Editing a minibinder against an NDRG family protein

The surface covered by this 94-residue minibinder was a mostly helical face of an NDRG family protein from Erysipelotrichaceae, where aromatic and aliphatic side chains lay among acidic ones.

Target sequence: MSSNLKNKIKLYFDQNWYDETIPDEVRERYDDEFESIIKEYKWNNVYPVLKDILINDCNDEASIVNWCHHFWDYALIYEYKVPNPEMLVAYLYSKVDIVNNSDAFDILDTIAISVLPINLMETPCYAANADPKIQHRIEDLKSGKIQF

Starting binder sequence: SNRYFRRKMMNRMIEAIERKIERIKERRANGDGDEDEIRYDLRYILRLAKHAYEKMKEVKDELDDDSDEDEKEEVEEFLEVFAELIIEIESMLQ

A model of the two together, with the target as the first chain:
């Protein structure tokens, strides 16, 4: 994956999703620009770069939550396949404290609903952060037994 | 603010669900489809619609008499749209 593609994506992902000083029409143009990147380079080439950014460049909870908002915009609406979605979801919960941040919980919960297989979500009150399989992966990620 | 981002998220969810519904209707009309795959897709978008409905109910429960009237109306409109989608998807599962 070229460093040029990562730089293009990071210009988009460096934008604070919650910055209220950015006008709505500017945000819509940013969404259009990212969509154009996905269309030009194809999802199979874009997703590994998004994963690299998440793992290596998102150094605090705020940057991870920001990544999640940008990621969700496109994975859901374009039905882009996410490889090993249980590990992505577990990774996100391993890095973000949702107890004191309801906005973080909401976006992580939305990503889980959007990417996980339906058979994991068949209960009426499914919560990925409480699912035993997801919890086991969270524990293994935090302890270093596995890596994302 | 949160209202802008919530509106964006909900509208994108509606678009995704409606797109899948139309594809499923086309597959069934053409007799072109693995019924197990179609039912999986229906269960998936039903789960999404129910999730979005529950989130909007939580928003409604936090609104009060002092809340912006346009926001109250917007929340009610989203609840109505997702309720209608849920009904349609459930009818397609029958």
């Amino acid at each position: 994956m070229s460093s040029n593609l990562k730089n293009k994506i990071k210009l988009y992902f460096d934008q604070n999703w919650y910055d209220e000083t950015i006008p709505d029409e500017v945000r819509e143009r940013y969404d259009d620009e990212f969509e154009s990147i996905i269309k030009e380079y194809k999802w199979n080439n874009v997703y590994p770069v998004l994963k690299d950014i998440l793992i290596n460049d998102c150094n605090d909870e705020a940057s991870i939550v920001n990544w999640c908002h940008h990621f969700w915009d496109y994975a859901l609406i374009y039905e882009y396949k996410v490889p090993n979605p249980e590990m992505l979801v577990a990774y996100l919960y391993s890095k973000v404290d949702i107890v004191n941040n309801s906005d973080a919980f909401d976006i992580l919960d939305t990503i889980a609903i959007s990417v996980l297989p339906i058979n994991l979500m068949e209960t009426p009150c499914y919560a990925a952060n409480a699912d035993p399989k997801i919890q086991h992966r969270i524990e293994d990620l935090k302890s270093g037994k596995i890596q994302f | 603010s949160n209202r802008y981002f919530r509106r964006k998220m909900m509208n994108r969810m509606i678009e995704a669900i409606e797109r899948k519904i139309e594809r499923i209707k086309e597959r069934r009309a053409n007799g072109d489809g693995d019924e197990d795959e179609i039912r999986y897709d229906l269960r998936y978008i039903l789960r999404l619609a129910k999730h979005a409905y529950e989130k909007m109910k939580e928003v409604k429960d936090e609104l009060d008499d002092d809340s912006d009237e346009d926001e109250k109306e917007e929340v009610e409109e989203f609840l109505e749209v997702f309720a209608e989608l849920i009904i349609e998807i459930e009818s397609m599962l029958q």

However plausible they seem, all structures and binding effects described here were computed, not measured.

The binder's first helix ran from target W17 and Y18, across target W72, L76 and I77, to target E79. Its second helix covered the target from D106 to E122. Each variant was made from the current lead, initially the starting design, and compared with it. Residues belong to the binder unless assigned to the target.

The combination E15->D, R47->K and L48->I was predicted to bind more weakly. In the first helix, position 15 lost a glancing contact with target I77. In the second, K47 still lay against target I118 and M121, while I48 kept target I113 and added L76. These contacts did not single out a cause.

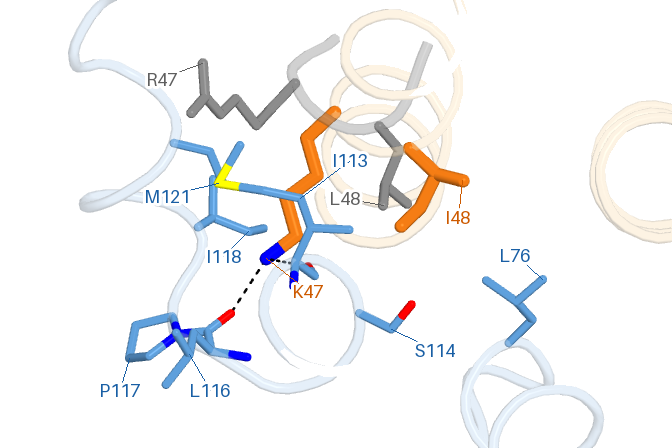
R47->K and L48->I near target L76, I113, I118 and M121, with old side chains gray, new ones orange and target residues blue. These views use one predicted model apiece and draw its polar contacts as dashes; a bond that most other predictions lack is treated as absent in the text.

With R47->W, predicted affinity was far lower. Arginine had rested on target I118 and M121, but the variant could not be placed reliably. A rigid indole may have been a poor substitute for a flexible, charged chain.

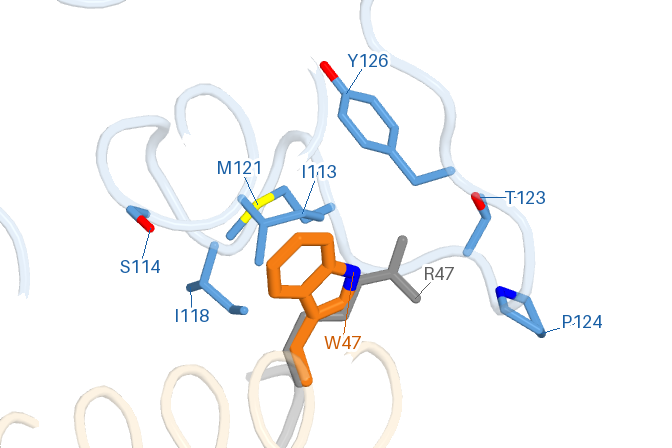
R47->W, overlaid on the earlier design's pose, near target I113, I118 and M121.

R19->G was predicted to be harmless. This first-helix arginine had only grazed target I77 and Y78, so little was apparently lost with glycine, which made no lasting contact. The starting design remained the current lead.

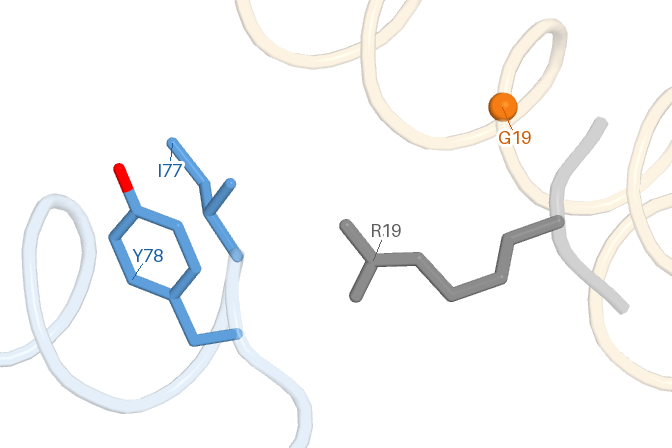
R19->G beside target I77 and Y78.

Together, F5->P, A16->F and H51->F were predicted to be helpful, and all were carried forward. Near the start of the first helix, proline preserved the contacts with target W17 and Y18. F16 extended alanine's reach from target L76 to I77 and E79 as well. In the second helix, F51 gave up a hydrogen bond to target D109 but lay against target D109, T110, I113 and Y126. Broader nonpolar contact was a likely benefit, although no edit could be credited alone.

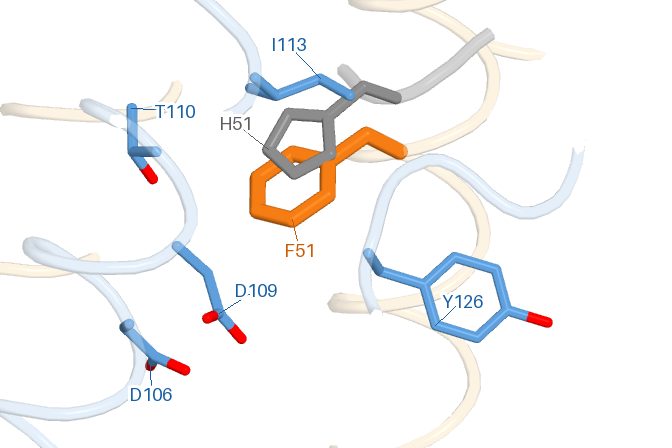
H51->F among target D109, T110, I113 and Y126.

M13->E left predicted affinity about the same and was not kept. Glutamate leaned on target W72 from the first helix as methionine had, perhaps using the nonpolar stem of its side chain.

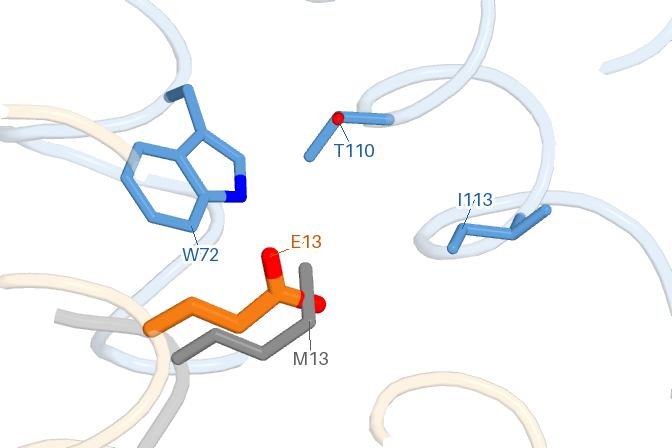
M13->E near target W72, T110 and I113.

F51->Y was also predicted to be harmless, without displacing the current lead. The ring stayed against target D109 and I113 but left T110 and Y126. A new hydrogen bond to the backbone of target D106 may have offset that loss.

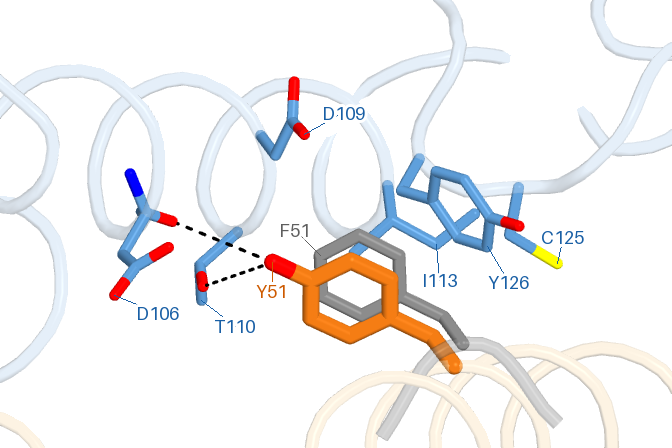
F51->Y near target D106, D109, T110 and I113.

Predicted binding hardly changed with Y44->F, and tyrosine was retained. Removing the hydroxyl cost this second-helix residue its hydrogen bond to the backbone of target S114, while the ring stayed in contact. That bond therefore seemed dispensable.

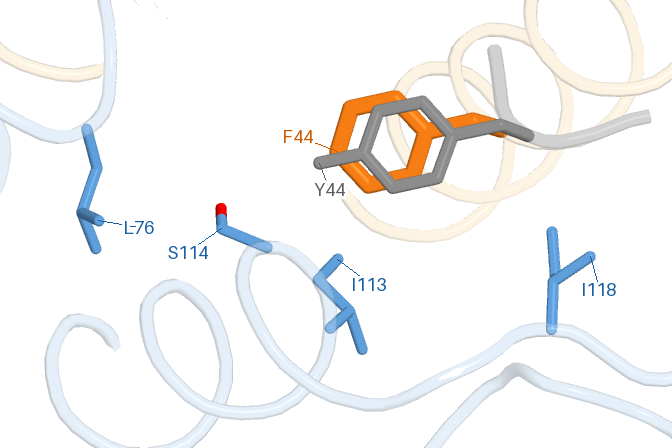
Y44->F beside target L76, S114 and I118.

The M9->L variant was predicted to bind more tightly and became the current lead. From the first helix, methionine had touched target H69, W72, D106, I107 and T110, of which leucine kept only W72 and D106. Meanwhile, K8 and R12 gained hydrogen bonds to the target backbone at W17 and D73, and M13 reached target T110. The shorter, branched side chain may have seated the helix better, though the same hydrogen bonds had appeared in variants with no predicted gain.

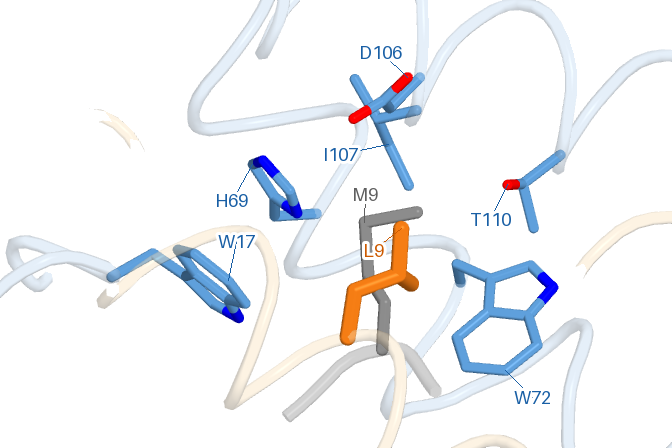
M9->L among target H69, W72, D106, I107 and T110.

Predicted affinity was lower with P5->F, V59->I and D70->E. The restored phenylalanine touched target W17 and Y18 in place of Y18 and D103, and neighboring Y4 lost target Y18. Positions 59 and 70, in the second and third helices, had no stable target contact before or after. This pointed to position 5, without excluding effects on the binder's fold.

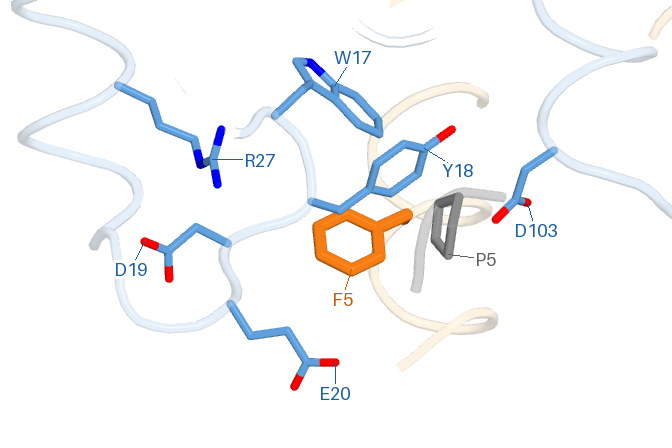
P5->F near target W17, Y18 and D103.

Combining K8->R, R12->H and M13->F in the first helix was predicted to be harmful. R12 had formed salt bridges with target D31 and D73 and lain across target W72 and I77, whereas histidine offered only a hydrogen bond to target D73. R8 paired with that aspartate but came close to the like charge of target R27. F13 kept methionine's partners. The loss of R12's network was one plausible cost.

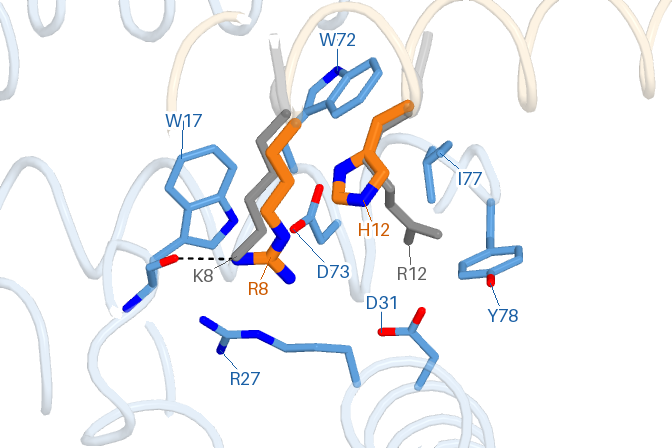
R12->H and K8->R near target W17, R27, D31 and D73.

On its own, R47->K lowered predicted affinity. Both side chains touched target I118 and M121, but in the current lead arginine also donated hydrogen bonds to the target backbone at I113, L116 and P117. Lysine made none of these, suggesting that the branched guanidinium group mattered beyond its positive charge.

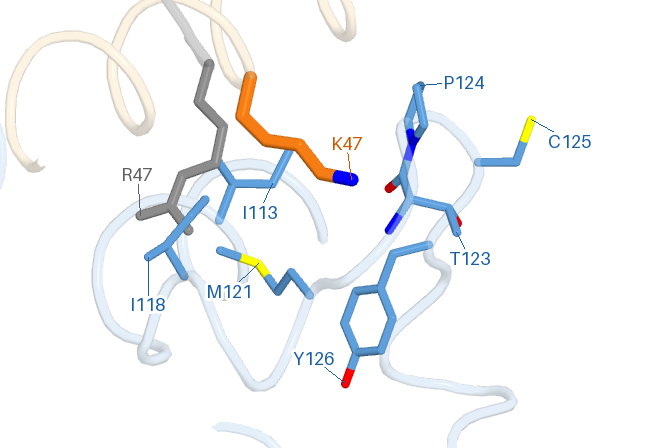
R47->K beside target I113, I118 and M121.

A variant carrying P5->K, F16->Y and R47->K was predicted to bind far more weakly. The old residues had engaged the target at Y18 and D103, at I77 and E79, and around I118, respectively. No dependable arrangement emerged for the new ones, so contacts could not explain why the drop exceeded that for R47->K alone.

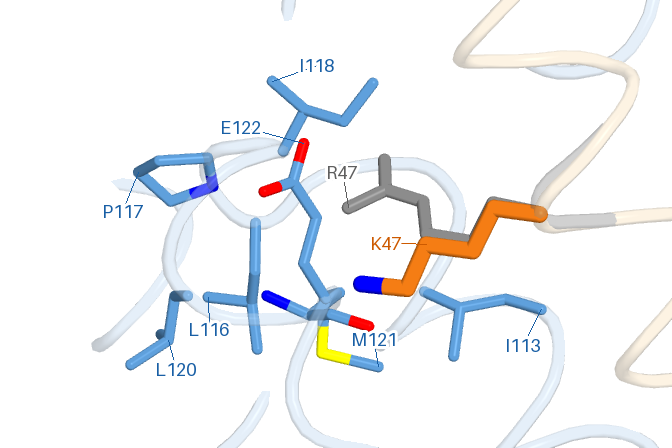
R47->K, overlaid on the earlier design's pose, near target I113, L116, P117 and I118.

P5->W was predicted to be harmful. Tryptophan reached target W17, Y18 and E20 but gave up proline's contact with target D103, and Y4 again lost target Y18. The resemblance to the P5->F variant suggested that a large ring disturbed the seating of this end of the helix.

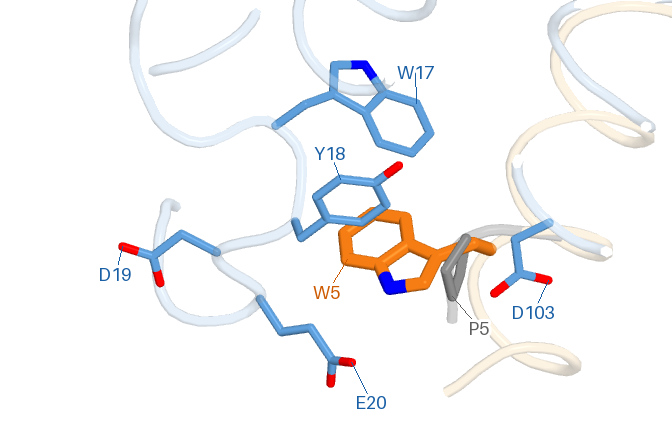
P5->W near target W17, Y18, E20 and D103.

With K20->H, F51->R and K55->Y, predicted affinity fell sharply. K20 in the first helix had paired with target E79, K55 in the second with target D106 and D109, and F51 had covered target D109, T110 and I113. The new complex was too uncertain to interpret, but removing salt bridges while putting a charge on a partly nonpolar patch could have been costly.

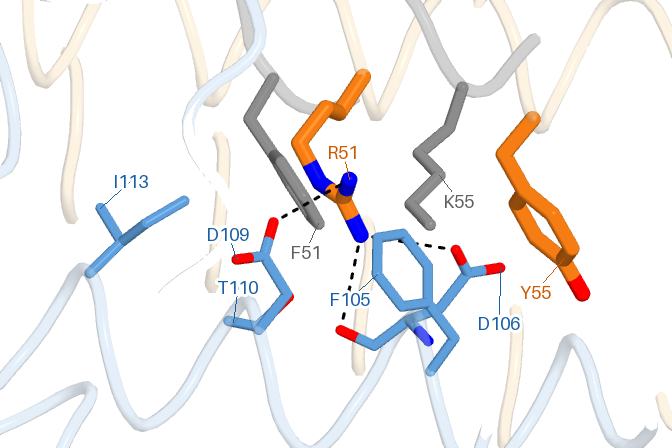
F51->R and K55->Y near target D106, D109, T110 and I113.

The F16->L variant was predicted to bind more weakly. Leucine kept target I77 but exchanged target E79 for W72, while R43 lost its contact with target I118 and its salt bridge to target E122. The broad ring apparently supported the interface in a way that a smaller hydrophobic group did not.

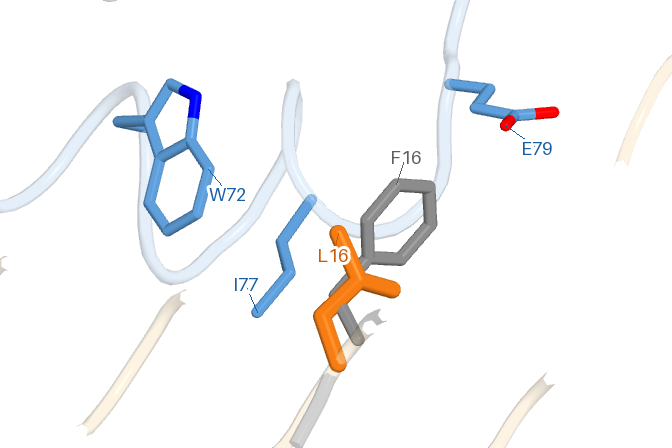
F16->L beside target W72, I77 and E79.

Y40->Q, Y44->W and L48->M, all in the second helix, were jointly predicted to be harmless and were not adopted. Position 40 let go of target I118, W44 added target E79 to S114, and M48 added target W72 to I113. R43 lost its partners here too, so gains and losses may have balanced.

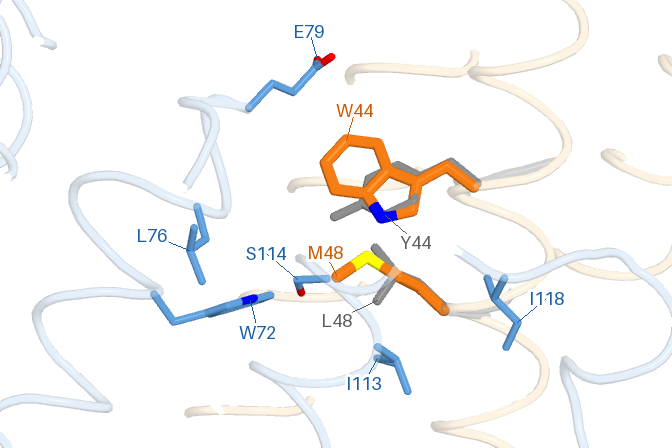
Y44->W and L48->M near target W72, E79, I113 and S114.

Predicted affinity was lower with M13->F alone. Phenylalanine touched target W72 and T110 just as methionine had, so the contacts did not explain the result. Since glutamate had been tolerated in an earlier lead, the site may have suited a flexible chain better than a bulky ring.

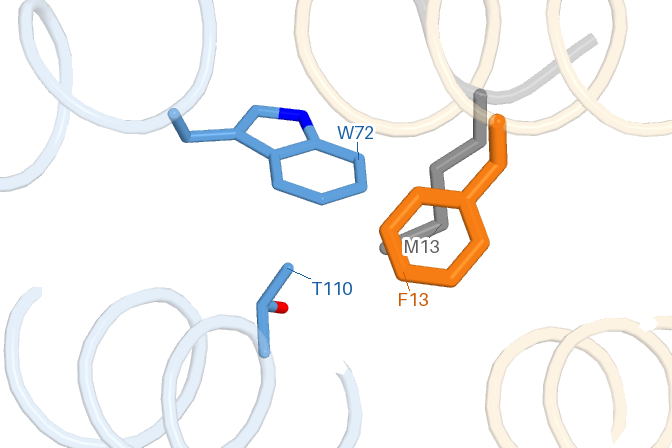
M13->F beside target W72 and T110.

K8->V, R12->K and K20->R together were predicted to be very harmful. V8 still touched target W17 but could not hydrogen-bond to its backbone. K12 kept the salt bridge to target D31 while losing the one to target D73 and the contacts with target W72 and I77. R20 remained paired with target E79. The binder also shifted on the target, possibly because its first helix had lost anchoring points.

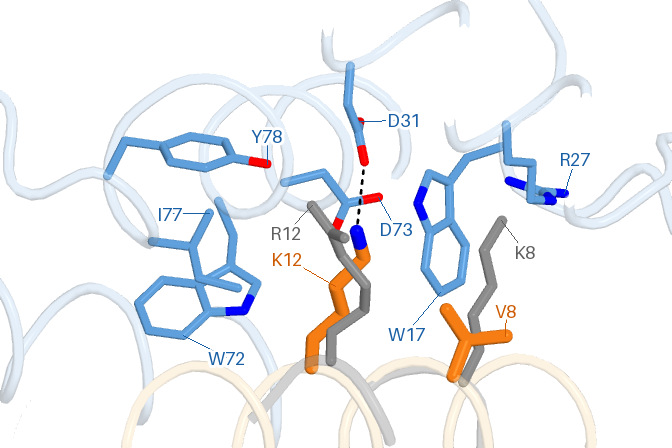
R12->K and K8->V near target W17, D31, W72 and D73.

The best design overall carried F5->P, M9->L, A16->F and H51->F, and was predicted to bind far more tightly than the start, with a confidently modelled interface.

Final binder sequence: SNRYPRRKLMNRMIEFIERKIERIKERRANGDGDEDEIRYDLRYILRLAKFAYEKMKEVKDELDDDSDEDEKEEVEEFLEVFAELIIEIESMLQ

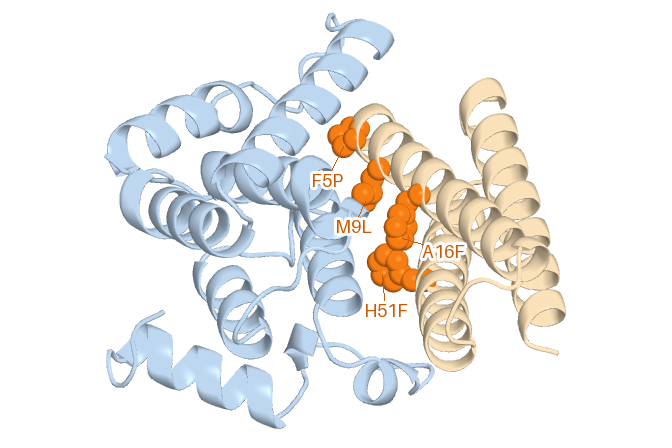
The final complex, with the target pale blue, the binder pale orange and side chains that differ from the start as orange spheres.

The predictions favored a binder that combined nonpolar contact with well-placed positive groups. On the first helix, this meant compact proline at position 5 against target Y18 and D103, leucine at 9 and a flexible chain at 13 against target W72, and phenylalanine at 16 over target I77 and E79. On the second, it meant an aromatic ring at 51 against target D109 and I113. Arginine was preferred at 47, where it bonded to the target backbone, and apparently at 12, where it bridged target D31 and D73. The evidence for R12, as for the polar contacts of K8, K20 and K55, came only from combined edits.

Positions 19 and 44 tolerated the changes tried. The predictions disfavored lysine or tryptophan at 47, large rings at 5, phenylalanine at 13, leucine at 16, and combinations that stripped salt bridges from this acidic surface.